User: Which surface does this 94-residue minibinder cover on its target, a DUF1508 domain-containing protein from Halobacteria?

Target: MSDADSDARFELYEDADGQWRWRLVHRNGNILADSGQGYASKQKAEQGAQSVKRNAPDAPLTTDGTQ

Starting binder: SAEEEAFREVVNQAFAILIIAKGAAGVSDLKELRKLHTAFRKGVKENPELQKLAEKIIKKNPGLEPGAIAVKVAAAVAGKSKLLPDPVRKFLKQ

Backbone model:
């Protein structure tokens, strides 16, 4: 019920072709990120989402503009 | 093939990580985001320098989960962002 630490959530869903996907959705309904592919099973889509979730918060980001 | 599937998954997760790290406000139309995903993946696959970079990182890290490899690919590709298709480069830069 607390919304102070969680403004977004990963959602699993089945696309029109019957494949599973994940997306990151802001509390306001906007889509922040998407899996970019369909997976053959819900379990595979969940594994993909968990892998991104585990690794994204600590990922360094480098841009060309910082040279 | 299994190699092609691993490449696709790692590259797709790399772009997802770049989007998350950028902190974009999000979109109300998923179609735009999916077009950028497709452009990124094809850009990496079709540019020999980017393809070789991504493949080297994947082969070098066979024991890591896709997201951990994707972080490394994301960082490496972001460092060579001039090689990305213009729509992708502009999106990541704004």
């Amino acid at each position: 019920m607390s919304d102070a630490d969680s403004d977004a959530r990963f959602e699993l869903y089945e696309d029109a072709d019957g494949q599973w996907r994940w997306r990151l959705v802001h509390r306001n309904g906007n889509i922040l990120a998407d899996s970019g592919q369909g997976y053959a099973s819900k379990q595979k889509a969940e594994q993909g989402a968990q892998s991104v979730k585990r690794n994204a918060p600590d990922a360094p980001l480098t841009t060309d503009g910082t040279q | 093939s299994a190699e092609e599937e691993a490449f696709r998954e790692v590259v797709n997760q790399a772009f997802a990580i770049l989007i998350i790290a950028k902190g974009a406000a999000g979109v109300s139309d998923l179609k735009e985001l999916r077009k950028l995903h497709t452009a990124f993946r094809k850009g990496v696959k079709e540019n020999p320098e980017l393809q070789k970079l991504a493949e080297k990182i994947i082969k070098k890290n066979p024991g890591l989960e896709p997201g951990a490899i994707a972080v490394k690919v994301a960082a490496a590709v972001a460092g060579k962002s001039k090689l990305l298709p213009d729509p992708v480069r502009k999106f990541l830069k704004q």

Advisor: It covers the target's strand from Asn30 to Asp34, the loop that follows, parts of the neighbouring strands, and the helical stretch around Ser51 to Ala56 with the segment beyond it. All structures and binding outcomes here are computed from models of the complex, not measured.

User: What is your verdict on arginine in place of the binder's His37, with phenylalanine in place of Ala78: a help, a hindrance, or neither?

Advisor: A large hindrance to predicted binding. In helix 2, His37 hydrogen-bonds to the backbone of target Asp34 and rests against Asp34 and Gly36, while Ala78 in helix 4 grazes target Thr62 and Thr63. The variant has no reliable docked arrangement, and neither replacement can be singled out. The starting design remains the baseline, the best so far.

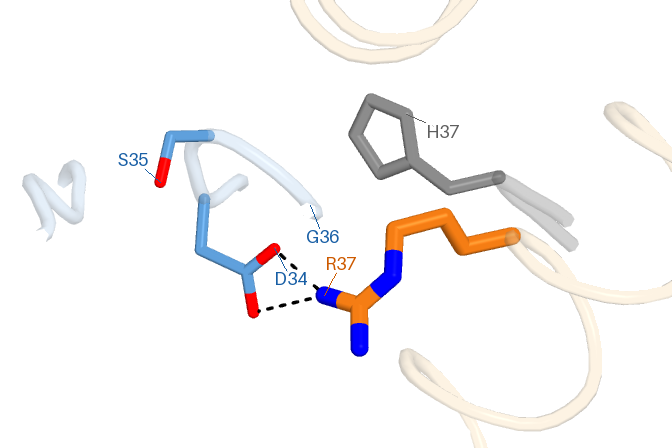
Arginine in place of His37 near target Asp34, Ser35 and Gly36, with the old side chain gray, the new one orange and target residues blue. Each close-up shows one of several predicted models, with close polar atoms joined by dashes; a bond that most other predictions lack is treated as absent in the text.

User: Before I note down threonine in place of Asn12, does it hurt binding?

Advisor: No, it is predicted to be essentially neutral. Asn12, in helix 1, lies against target Gly36 and hydrogen-bonds to Gln37. Threonine touches both without that bond, which suggests the bond is dispensable. The baseline keeps Asn12.

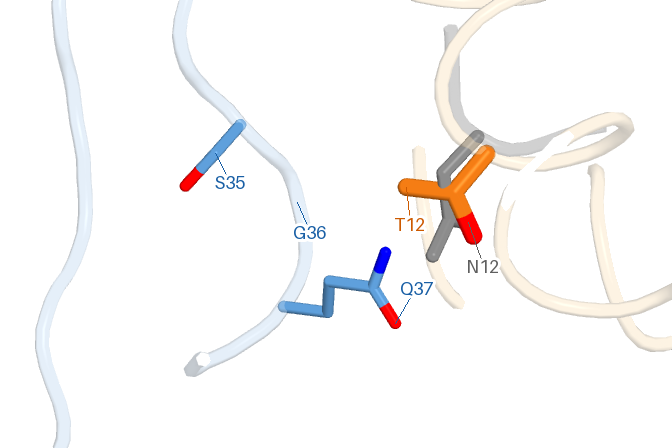
Threonine in place of Asn12, beside target Ser35, Gly36 and Gln37.

User: Does aspartate in place of Leu33 strengthen binding?

Advisor: No, predicted binding gets weaker. Leu33 in helix 2 nestles against target Ile31 and Ala33, whereas the variant cannot be placed with confidence. Burying a charge against these nonpolar side chains is probably costly, and Leu33 stays.

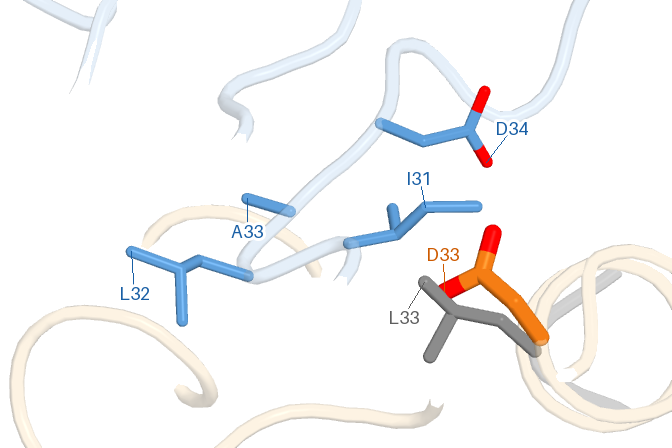
Aspartate in place of Leu33, with target Ile31 through Asp34.

User: For histidine in place of Ala21, which way does binding move, if at all?

Advisor: Upward: modelled binding improves. Ala21 in helix 1 touches target Leu61. Histidine keeps that contact, reaches Ala59 and hydrogen-bonds to the backbone of Ala56. The larger polar ring seems to use space that alanine leaves empty. Although binder His37 stops packing against target Asp34, His21 joins the baseline.

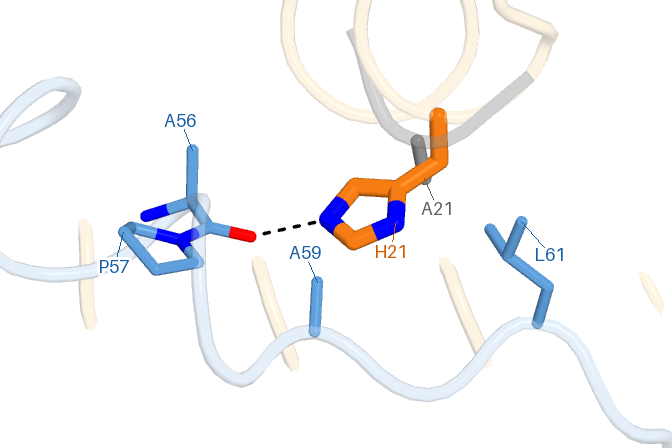
Histidine in place of Ala21, with target Ala56, Pro57, Ala59 and Leu61.

User: Could serine in place of Glu65 weaken the interaction?

Advisor: Yes, it is expected to weaken it greatly. From a binder loop, Glu65 hydrogen-bonds to target Ser51 and Asn55, leans on Ser51 and forms a salt bridge with Arg54. Serine is uncharged and probably too short to span these partners, and no dependable complex emerges. Glu65 stays.

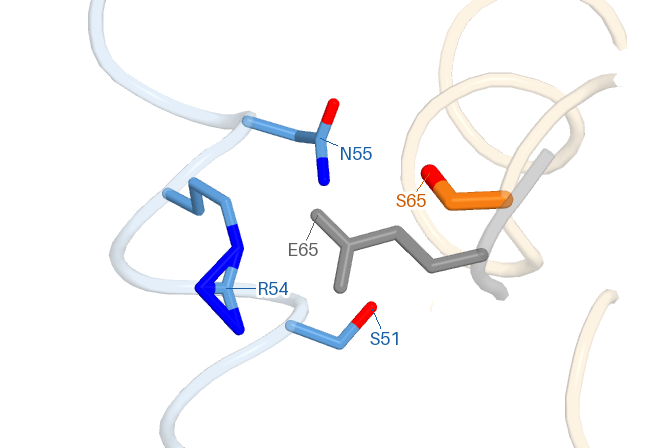
Serine in place of Glu65, with target Ser51, Arg54 and Asn55.

User: Would phenylalanine in place of Asn12, plus asparagine in place of Glu65, hurt how the binder sticks?

Advisor: Yes, the pair is predicted to hurt badly, so the baseline stands. The variant's position on the target is uncertain. Phenylalanine may crowd target Gly36 and Gln37, and asparagine lacks the charge to pair with Arg54, but their effects cannot be separated.

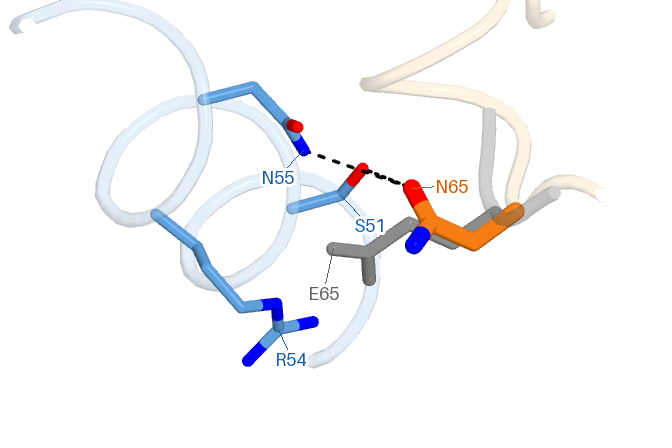
Asparagine in place of Glu65, with target Ser51, Arg54 and Asn55.

User: Is tyrosine in place of His37 a help, a hindrance, or neither?

Advisor: A help, by prediction. The baseline histidine bonds to the backbone of target Asp34 and touches Gly36. Tyrosine does both and also lies against Asp34, so its larger ring may cover the end of this strand better. Tyr37 is carried forward with His21.

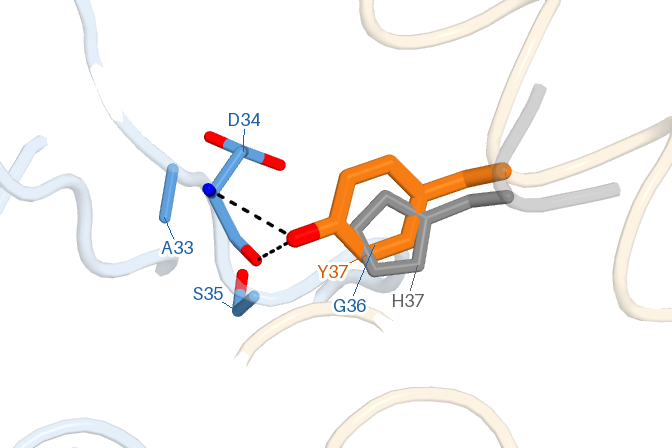
Tyrosine in place of His37, with target Ala33 through Gly36.

User: Before I note down arginine in place of Lys22 with glycine in place of Glu65, does that hurt binding?

Advisor: Yes, computed binding suffers. Neither residue at position 22 in helix 1 holds a lasting contact with the target. Glycine gives up the links to target Ser51, Arg54 and Asn55, making it the likelier cause, though it is not tested alone. Elsewhere, binder Gln13 gains a hydrogen bond to target Ser51, and binder Glu9 loses its packing against target Tyr39. Neither replacement is kept.

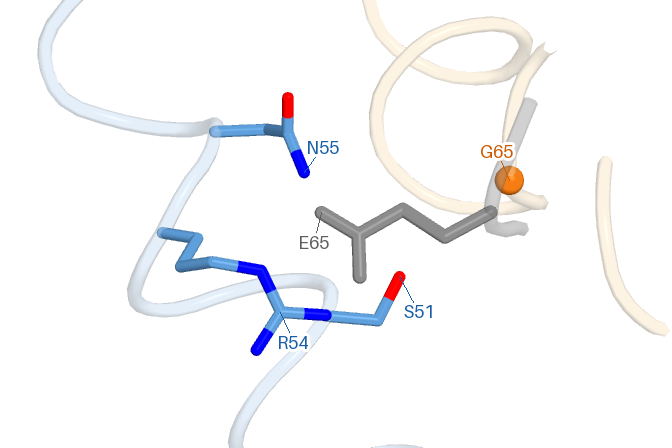
Glycine in place of Glu65, with target Ser51, Arg54 and Asn55.

User: Does glutamate in place of Asn12, with aspartate in place of Glu65, strengthen binding?

Advisor: No, predicted binding gets much weaker, with no trustworthy placement of the binder. Aspartate keeps the charge but may fall short of target Ser51, Arg54 and Asn55, while glutamate brings a new charge to the position facing Gly36 and Gln37. Either could be responsible, and the baseline is unchanged.

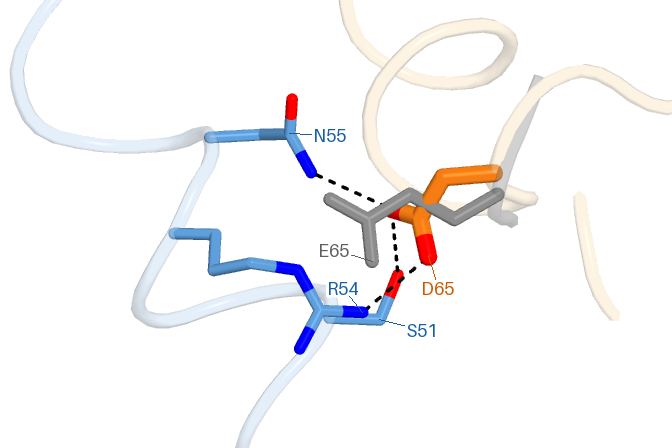
Aspartate in place of Glu65, with target Ser51, Arg54 and Asn55.

User: For serine in place of Val71, what is the direction of any change?

Advisor: There is no clear change in modelled binding. Val71 in helix 4 sits against target Asn55 and Ala59, while serine only brushes Asn55. That packing apparently contributes little. The baseline retains valine.

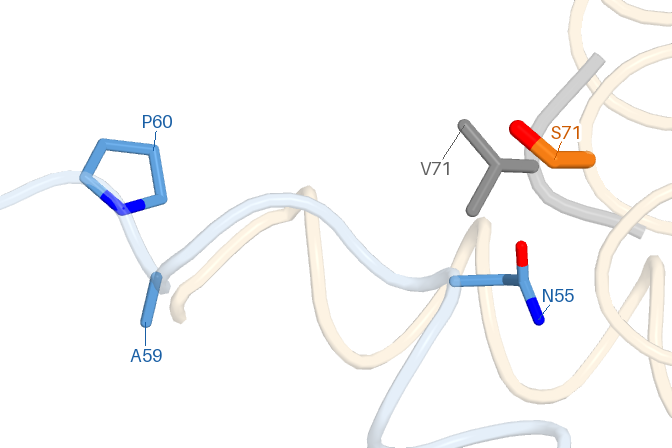
Serine in place of Val71, with target Asn55, Ala59 and Pro60.

User: Could lysine in place of Ile17 weaken the interaction?

Advisor: Yes, it is predicted to weaken it sharply. Ile17 in helix 1 meets target Ala56, and the lysine variant finds no convincing fit. A long, charged side chain probably suits this nonpolar contact poorly. Ile17 stays.

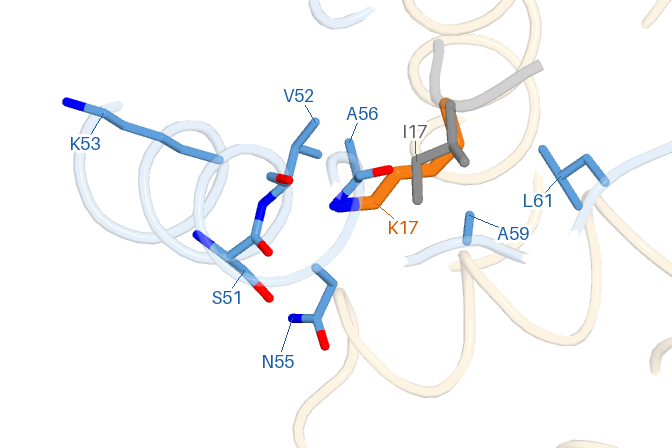
Lysine in place of Ile17, overlaid on the earlier design's pose, with target residues including Val52, Ala56 and Leu61.

User: Would tryptophan in place of Glu9 hurt how the binder sticks?

Advisor: Yes, it is predicted to hurt a great deal. Glu9 in helix 1 rests on target Gln37 and Tyr39 and hydrogen-bonds to Tyr39. Tryptophan may be too bulky and lacks glutamate's acceptor oxygens, though the modelled complex is too uncertain to show the cause. Glu9 stays.

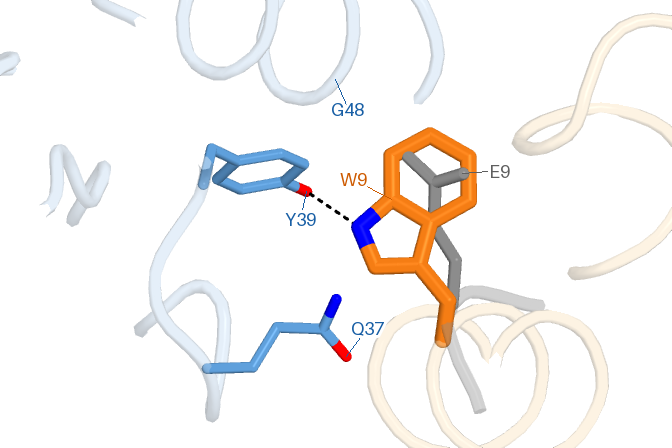
Tryptophan in place of Glu9, with target Gln37, Tyr39 and Gly48.

User: What is your verdict on leucine in place of Glu65?

Advisor: A major hindrance in the predictions. Leucine makes no sustained target contact where glutamate engages Ser51, Arg54 and Asn55, and a new contact between binder Leu18 and target Leu61 does not compensate. Similar bulk seems to be no substitute for polar chemistry here, and the baseline keeps glutamate.

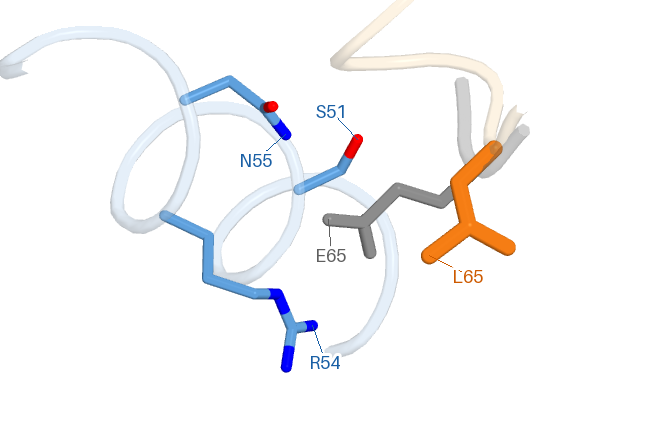
Leucine in place of Glu65, with target Ser51, Arg54 and Asn55.

User: Before I note down asparagine in place of Lys22 with histidine in place of Ser28, does that hurt binding?

Advisor: No, the computed effect is essentially neutral. Position 22 still has no consistent target partner. In a binder loop, Ser28 skims target Asn30, and histidine skims Asn30 and Ile31. Both positions appear peripheral, and neither replacement is adopted.

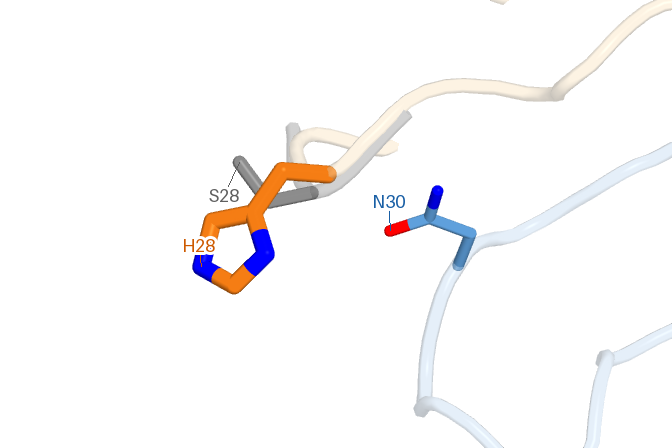
Histidine in place of Ser28, with target Asn30.

User: Does serine in place of Ile19, together with serine in place of Ala78, strengthen binding?

Advisor: Yes, it strengthens predicted binding. Ile19 in helix 1 only grazes target Leu32, as Ala78 does target Thr62. Each serine hydrogen-bonds to the backbone of that same neighbour, plausibly turning a marginal contact into a useful one. Binder Leu18 and Leu33 also gain packing against target Leu61 and Ile31 respectively, while binder Ile20 loses its packing against target Ala56. The credit belongs to the pair, and both serines enter the baseline.

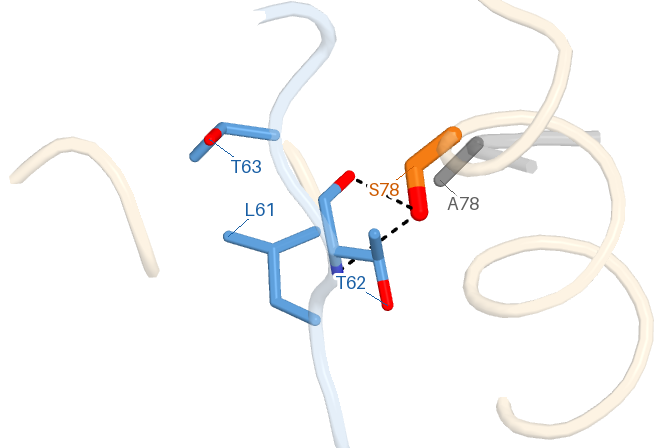
Serine in place of Ala78, with target Leu61, Thr62 and Thr63.

User: For tyrosine in place of Gly26 with histidine in place of Tyr37, which way does binding go?

Advisor: Downward: modelled binding deteriorates. Gly26, in a binder loop, lightly touches target Asn30, Ile31 and Leu32, whereas tyrosine there holds no stable contact. His37 keeps the same contacts as Tyr37. Binder Glu9 loses packing against target Gln37 and Tyr39, as does Leu18 against target Leu61, while binder His21, Ala24 and Leu33 gain contacts with target Met1, Asn30 and Asp34 respectively. These mixed shifts do not clearly explain the decline, though undoing the earlier gain at position 37 may contribute. The baseline stands.

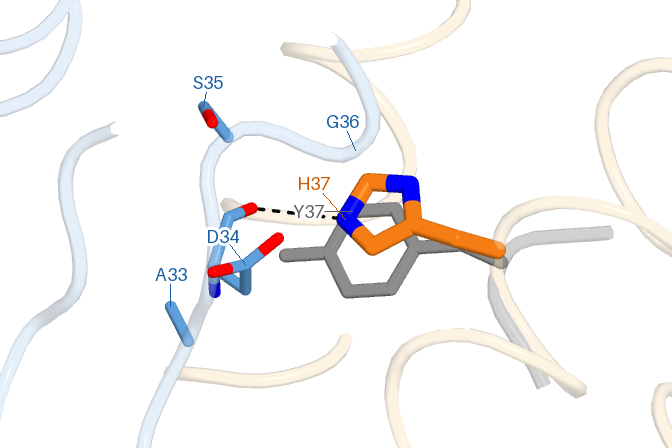
Histidine in place of Tyr37, with target Ala33 through Gly36.

User: Which design comes out best overall?

Advisor: The one carrying serine in place of Ile19, histidine in place of Ala21, tyrosine in place of His37 and serine in place of Ala78. Its complex is confidently modelled, and its predicted binding is far better than the starting design's.

Final binder: SAEEEAFREVVNQAFAILSIHKGAAGVSDLKELRKLYTAFRKGVKENPELQKLAEKIIKKNPGLEPGAIAVKVAAAVSGKSKLLPDPVRKFLKQ

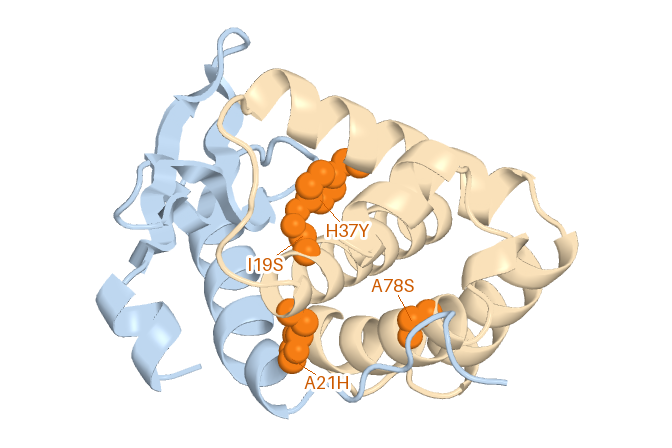
The whole final complex, with the target pale blue, the binder pale orange and the side chains that differ from the start as orange spheres.

User: What does this target want from a binder?

Advisor: The predictions favor hydrogen bonds to the target's backbone. These come from polar aromatic rings at binder positions 21 and 37, reaching target Ala56 and Asp34, and from small hydroxyl side chains at 19 and 78, tested only together, reaching target Leu32 and Thr62. They also favor nonpolar side chains at binder Ile17 and Leu33, glutamate at 9 beside target Tyr39, and glutamate at 65, whose length and charge seem matched to target Ser51, Arg54 and Asn55. Binder Ala16, Ile20 and Leu30 add packing, and Val27 pairs its backbone with target Ile31, though no variant tests these.

The modelled results argue against charge at binder positions 17 or 33, tryptophan at 9, and arginine at 37 combined with phenylalanine at 78. Positions 12, 22, 28 and 71 tolerate some replacements without gain, whereas every variant that gives up Glu65 is predicted to bind less well.